# Fitting a nanobody to an SCP2 domain-containing protein

The starting design is a nanobody (VHH) that sits against a mostly helical patch of its target, an SCP2 domain-containing protein from Candidatus Lokiarchaeota.

Target sequence: MAVKILSEEWVKEFGKAINNNPAYKEAAAWWTGDMLVHVEPSGPLDHDVKFFLGLHKGECTGTHIIKEGDNPECEFILAGPYDNFVKVAKGELDTIQGVMSGKLKLTGNMAKLMRATRAAQEIVNSLQNIDTEFL

Starting design: ELQLVESGGGLVQAGGSLTVSCAASGFTISDYLMHWSRQAPGKERELVATILSDGTTYYADTVKGRFTISRDNAKNTLYLQMNSLKPEDTAMYYCARDKEGSDEPTYWGQGTQVTVSG

Predicted structure:
Amino acid sequence: MAVKILSEEWVKEFGKAINNNPAYKEAAAWWTGDMLVHVEPSGPLDHDVKFFLGLHKGECTGTHIIKEGDNPECEFILAGPYDNFVKVAKGELDTIQGVMSGKLKLTGNMAKLMRATRAAQEIVNSLQNIDTEFL
Amino acid sequence: ELQLVESGGGLVQAGGSLTVSCAASGFTISDYLMHWSRQAPGKERELVATILSDGTTYYADTVKGRFTISRDNAKNTLYLQMNSLKPEDTAMYYCARDKEGSDEPTYWGQGTQVTVSG
């Protein structure tokens, strides 16, 4: 059954997919730093959606949609329009190149993120294991 | 001893070209993520170009199409070819080493000055 992108169910499936990816576990074994993903309106998306990705030493420690009054501390914020995140999810835009080119906006230590190119690719590869219904 | 020594900076006219080099010793550059960053007076240091151990390259939008990062593994030397230079490219250019998949700190060279006039 397809899961609607950016839903509560979808971010939960995302966390599970990350934790079921042994290549991510290996590539991110060194990584500490939680991520806030801020998806901005574009194309079929007409409102902002933010979600939390807890990432610690090769594990996803939790995911949730961020709502009013929820202010998790995150070392990194990755923001950009929905259409660019869809390109990332489909393998059409490399995440790191997206940040370097300004198609995605990073708040946080860029040099640290550059060392995580394989881990970032494995997060995207994990997304391929979700039967995602795009908007 | 681990060293990064940049060279090749200088004064160049707008529209011109320049290659800067970074001679590395004490490690093999192809085993690491190597990058060029630059810092203009009064500005933050900016990541310009990156080459991963597998040869994949990334460029900042401000230099894409004009700058090329490369390496000569036999000489253990990193290069940045800069074409179509603009006064806005004036900066101290730093070679740097990072280890992919690691929280080890970045190792920086001393920098080489590039000044674009006109």

Residues are numbered sequentially along each chain, not by an antibody scheme. Binder L33, L47, T50 and Y58 gather around target M114, with L47 and Y58 also reaching target M100. From CDR3, D98 and the backbone of G101 meet target R115, while D103 rests against target W30.

Each step mutates the best design so far, the incumbent, and is compared with it. All structures and binding outcomes here are computer predictions, not measurements.

## Step 1: Y59W, P105M, T106V

These mutations are expected to leave affinity about the same. In CDR2, W59 keeps the backbone hydrogen bond to target Q97 and adds packing against it. In CDR3, position 105 still lacks a steady contact, position 106 grazes target R115 instead of A111, and D103 gains a salt bridge to R115. Extra contacts need not make a better design, and the incumbent stays.

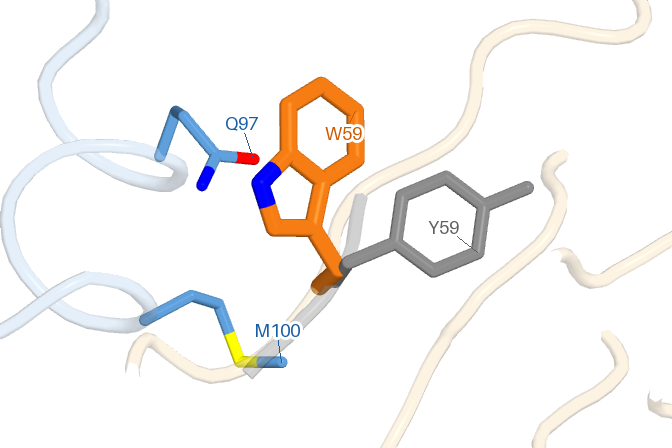
Y59W beside target Q97 and M100, with the old side chain gray, the new one orange and target residues blue. Only one of the repeated predictions is pictured each time, with dashes for its possible hydrogen bonds; only those that persist from model to model count as bonds in the text.

## Step 2: G101E, P105T

This pair is predicted to improve binding and is carried forward. G101 offers only a backbone hydrogen bond to target R115. Glutamate keeps it, packs against target W30, A116 and R118, and hydrogen-bonds to W30 and the backbone of T117 and R118. An acidic side chain plausibly suits this arginine-rich region. Binder T105 makes no steady contact, though the two mutations are not tested separately.

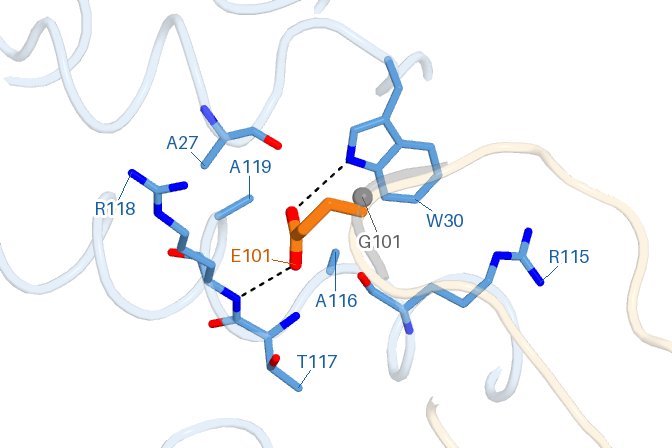
G101E among target residues including W30, R115 and R118.

## Step 3: D98Y, D103S

Together these are expected to reduce affinity sharply, and both are discarded. The incumbent's D98 forms a salt bridge with target R115, whereas tyrosine can only pack there. Binder D103 lies against target W30, which serine merely brushes. Removing two negative charges near an arginine is a likely cause.

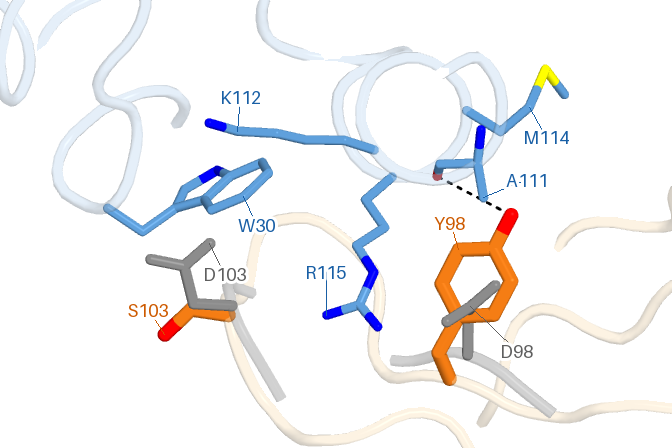
D98Y and D103S near target W30, M114 and R115.

## Step 4: E101W, S102Q

The pair is predicted to impair binding severely, so the incumbent stands. Binder E101 engages target W30 and the stretch from R115 to R118, and binder S102 makes a backbone hydrogen bond to R115. The variant cannot be placed reliably, leaving its contacts unknown. A bulky indole may be a poor substitute for a carboxylate that accepts hydrogen bonds.

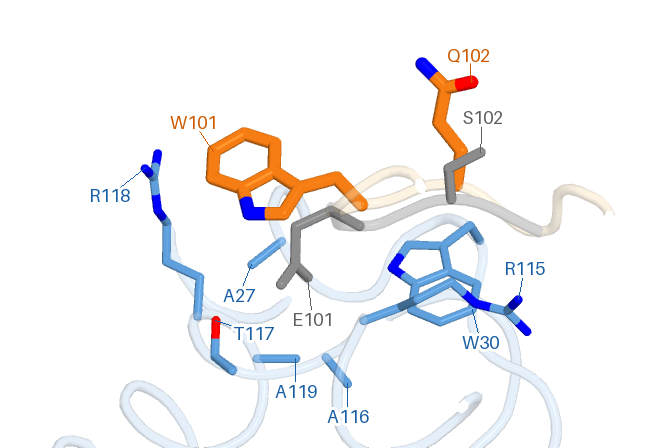
E101W and S102Q with target W30, R115 and R118.

## Step 5: D98K, E100Y, E101Q

This set is expected to reduce affinity greatly and is rejected. No dependable binding geometry emerges. In the incumbent, D98 pairs with target R115, E100 grazes it, and E101 lies against target R118. Removing all three acids and adding a lysine probably spoils the charge match with these arginines.

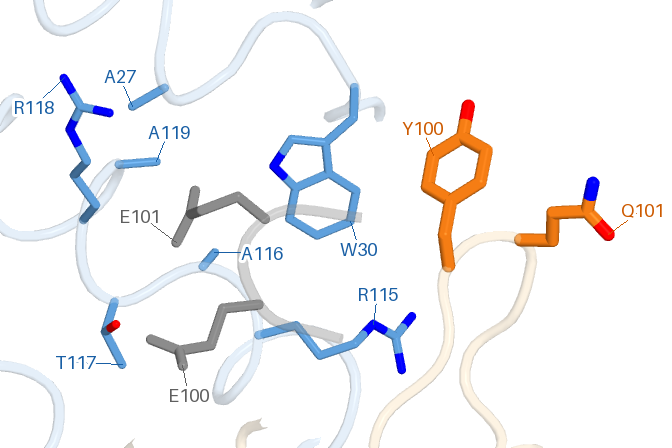
E101Q and E100Y, laid onto the earlier design's pose, near target W30, R115 and R118.

## Step 6: T106Q

Predicted binding is essentially unchanged, and threonine stays. Binder T106 skims target R115, and the longer glutamine makes similarly faint contact with target A111 and R115. As in step 1, binder D103 gains a salt bridge to R115 without evident benefit.

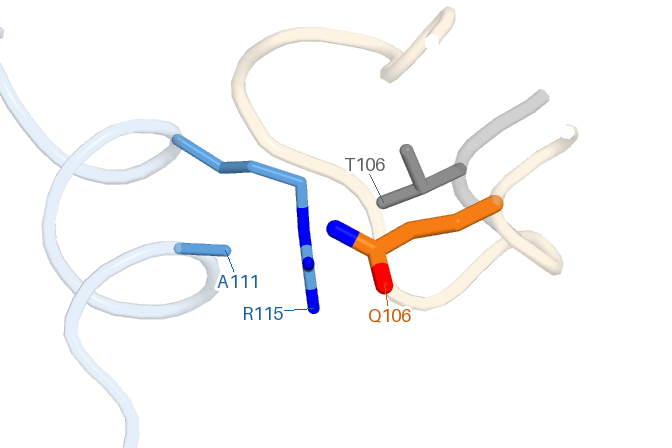
T106Q beside target A111 and R115.

## Step 7: L33W, E100Q

These mutations are predicted to impair binding badly and are dropped. In the incumbent, L33 lightly touches target M114 and R115, and E100 grazes target R115 and T117. The variant's placement is uncertain. Tryptophan may be too large for the space, or the lost negative charge may matter.

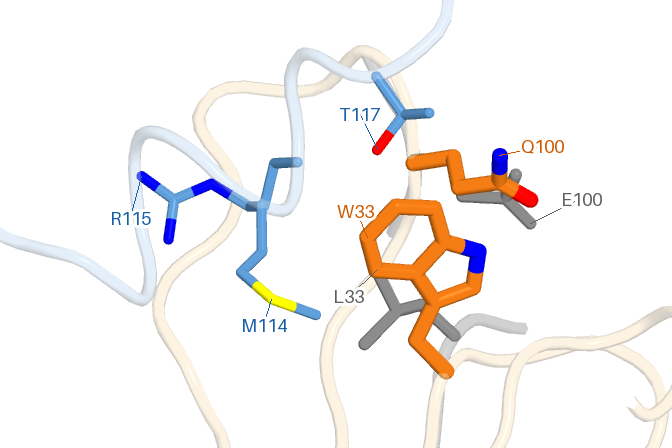
L33W and E100Q near target M114, R115 and T117.

## Step 8: I29S, M34E, D54S

This trio is expected to enhance affinity, giving a new incumbent. None of the three positions contacts the target steadily, before or after, yet the interface shifts. Binder L33 now packs against target R115, and binder H35 takes over from Y58 at target M114. Binder E101 gains a salt bridge to target R118, while losing its hydrogen bond to target W30 and its packing on A116. The mutations may act indirectly, by changing how the loops sit.

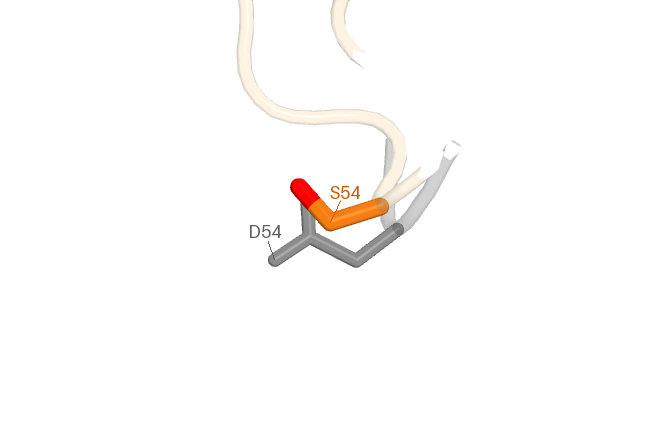
D54S, with no target residue close enough to draw.

## Step 9: D31N

Replacing this acid with its amide is predicted to improve binding, and N31 joins the incumbent. Neither residue at this CDR1 position has a steady partner on the target, so the contacts do not explain the gain.

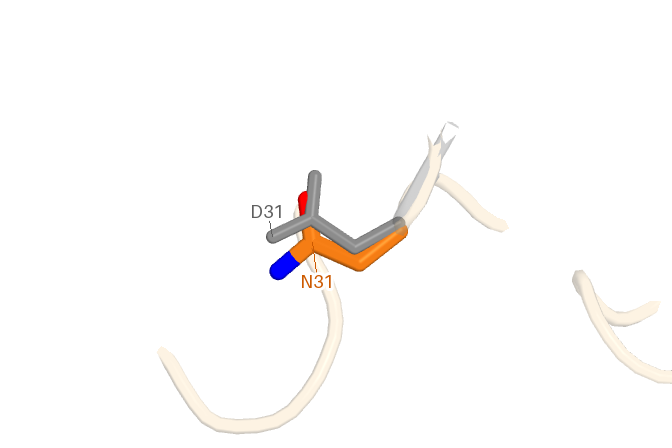
D31N, with no target residue near enough to show.

## Step 10: E34M, K99R

The pair is expected to reduce affinity substantially and is not kept. Binder position 34 remains without a steady contact, and R99, like lysine, only grazes target R115. Elsewhere, binder Y58 loses its hydrogen bond and packing with target D94 and returns to target M114, which binder H35 leaves. This partly undoes the rearrangement of step 8, though either mutation could be responsible.

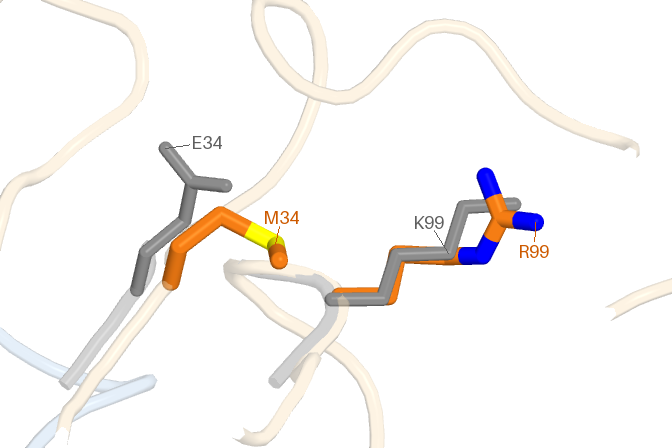
K99R and E34M, with no target residue within drawing range.

## Step 11: Y59F, T106A

These two are predicted to impair binding, so the incumbent holds. Binder F59 preserves the backbone hydrogen bond to target Q97, which needs no hydroxyl, while binder A106 gives up threonine's light contact with target A111 and R115. Binder Y58 again replaces H35 at target M114, suggesting a less favorable seating.

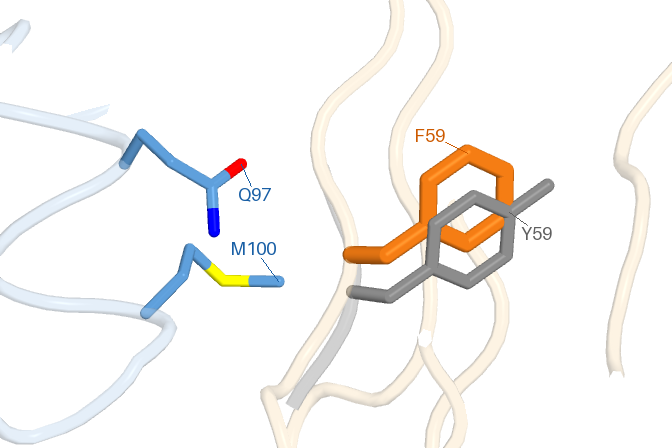
Y59F beside target Q97 and M100.

## Step 12: Y58V

On its own, this mutation is expected to reduce affinity steeply, and tyrosine is retained. Binder Y58 hydrogen-bonds to target D94 and packs across D94, I96, Q97 and M100, whereas valine reaches only Q97 and M100. Binder L52 also loses target T117, and binder Y59 its bond to Q97. A backbone hydrogen bond gained between binder D61 and target M100 does not compensate. The site appears to need tyrosine's reach and polar tip.

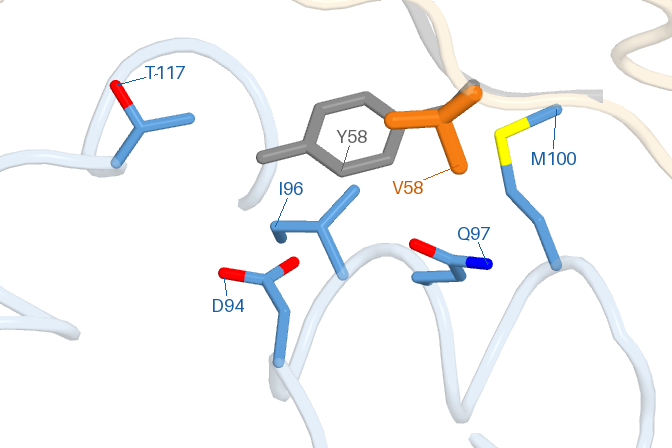
Y58V with target D94, I96, Q97, M100 and T117.

## Step 13: K99E, T105P

No appreciable change in affinity is expected, and the incumbent remains. Binder position 99 brushes target R115 with either charge, and binder position 105 has no steady contact either way. Added negative charge in CDR3 apparently helps only where it is well placed.

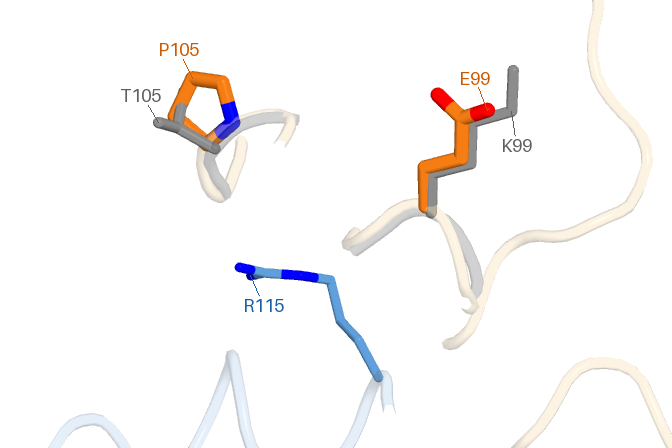
K99E and T105P shown with target R115.

## Step 14: T106V

This swap of a hydroxyl for a methyl is predicted to impair binding strongly and is discarded. Valine still grazes target R115 but no longer A111. Binder L47 loses target M110, and binder H35 yields target M114 to Y58. The same mutation is part of the neutral set in step 1, so its cost seems to depend on the surrounding sequence.

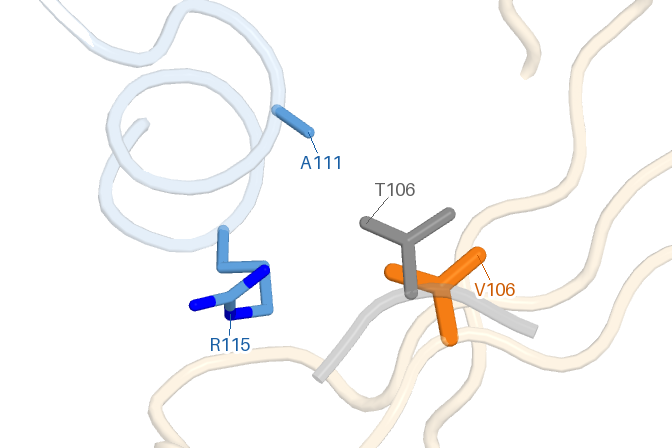
T106V next to target A111 and R115.

## Step 15: S29I

Restoring isoleucine is expected to reduce affinity greatly, so serine stays. Neither side chain contacts the target steadily. Binder D61 gains a backbone hydrogen bond to target M100, but binder Y58 once more displaces H35 at target M114. This reversal isolates one mutation from step 8 and shows that S29 matters in the incumbent, perhaps by shaping CDR1.

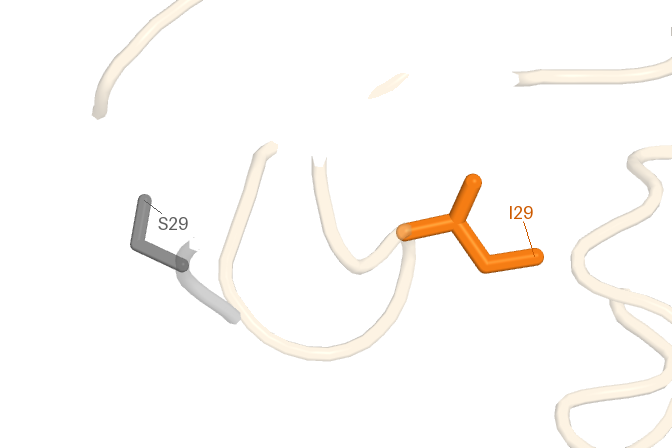
S29I, with the old binder laid onto the new pose and no target residue close enough to draw.

## Step 16: Y59T, E100Q, S102F

The combination is predicted to impair binding severely and is set aside. In the incumbent, Y59 and S102 make backbone hydrogen bonds to target Q97 and R115 respectively, and E100 skims R115. The variant has no trustworthy placement. Its new side chains may disturb the backbone geometry, but no single mutation can be blamed.

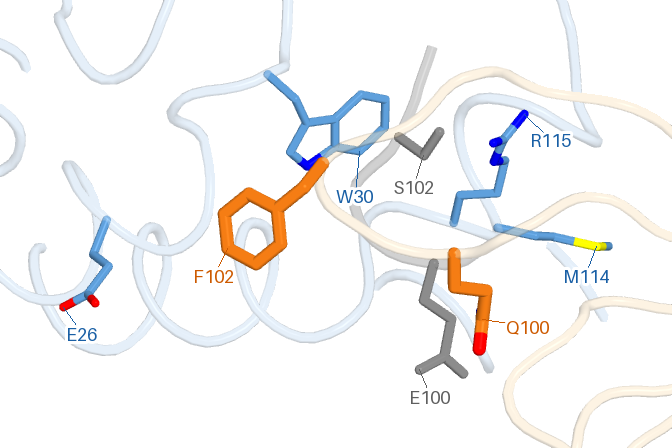
S102F and E100Q with target E26, W30, M114 and R115.

## Step 17: T50M, K99Y, S102L

These three are expected to reduce affinity by a wide margin, and none is kept. Binder M50 still packs against target M114. At target R115, binder Y99 keeps a faint contact, L102 keeps the backbone hydrogen bond, and D103 adds a salt bridge. The contacts leave this loss unexplained.

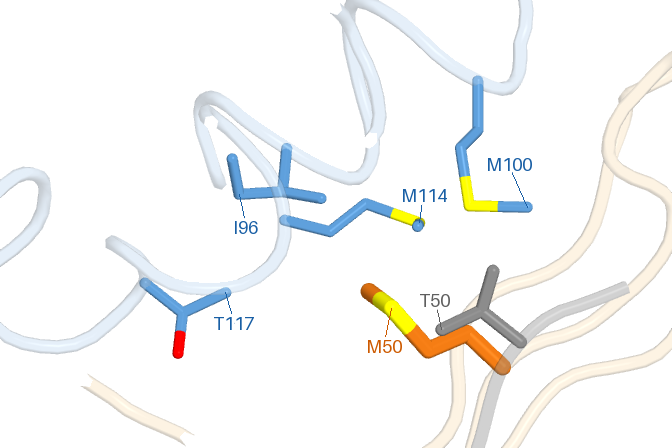
T50M among target I96, M100, M114 and T117.

## Step 18: L52Y, Y58S, K99Y

This set is predicted to impair binding heavily, leaving the incumbent in place. Beforehand, binder L52 packs against target T117, Y58 covers the patch around target D94, and K99 grazes target R115. The variant's contacts cannot be assigned with confidence. Losing the ring at binder position 58 is a plausible cause, given step 12.

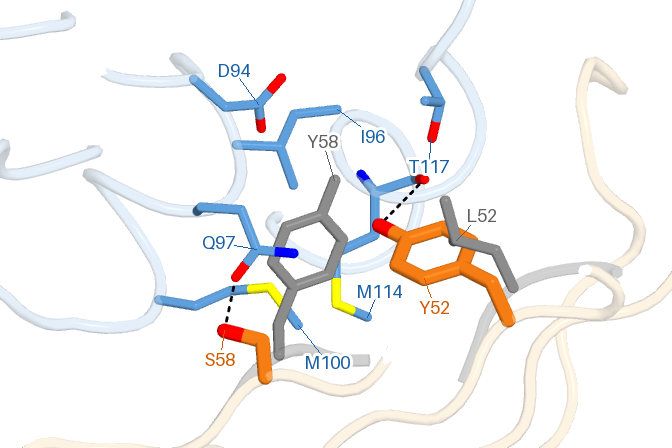
Y58S and L52Y near target D94, Q97, M100 and T117.

## What the target wants

The best design is the incumbent from step 9, carrying I29S, D31N, M34E, D54S, G101E and P105T. It is predicted to bind far better than the start, and its interface is modelled with confidence.

Final design: ELQLVESGGGLVQAGGSLTVSCAASGFTSSNYLEHWSRQAPGKERELVATILSSGTTYYADTVKGRFTISRDNAKNTLYLQMNSLKPEDTAMYYCARDKEESDETTYWGQGTQVTVSG

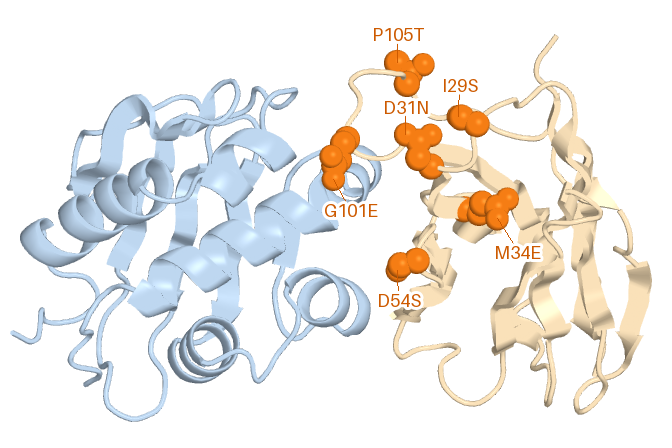
The final complex, with the target pale blue, the binder pale orange and side chains that differ from the start as orange spheres.

The predictions favor well-placed acids in CDR3. Binder D98 pairs with target R115, and binder E101 with target R118. Binder E101 and D103 lie against target W30, while binder positions 101, 102 and 104 hold R115 through backbone hydrogen bonds.

They also favor snug packing around the target's methionines. Binder L33, H35, L47 and T50 surround target M114, with L47 extending to target M100 and M110, and the H35 contact recurs as a mark of the better seating. In CDR2, L52 covers target T117, and position 58 calls for tyrosine, which offers both a broad ring and a hydrogen bond to target D94. Outside the main contacts, single mutations support binder S29 over isoleucine, N31 over aspartate and T106 over valine.

The predictions argue against shrinking binder Y58 or removing the acids at D98 and E101. Larger side chains at binder positions 33, 50, 52 and 102 also fare poorly, although each is tested only alongside other mutations.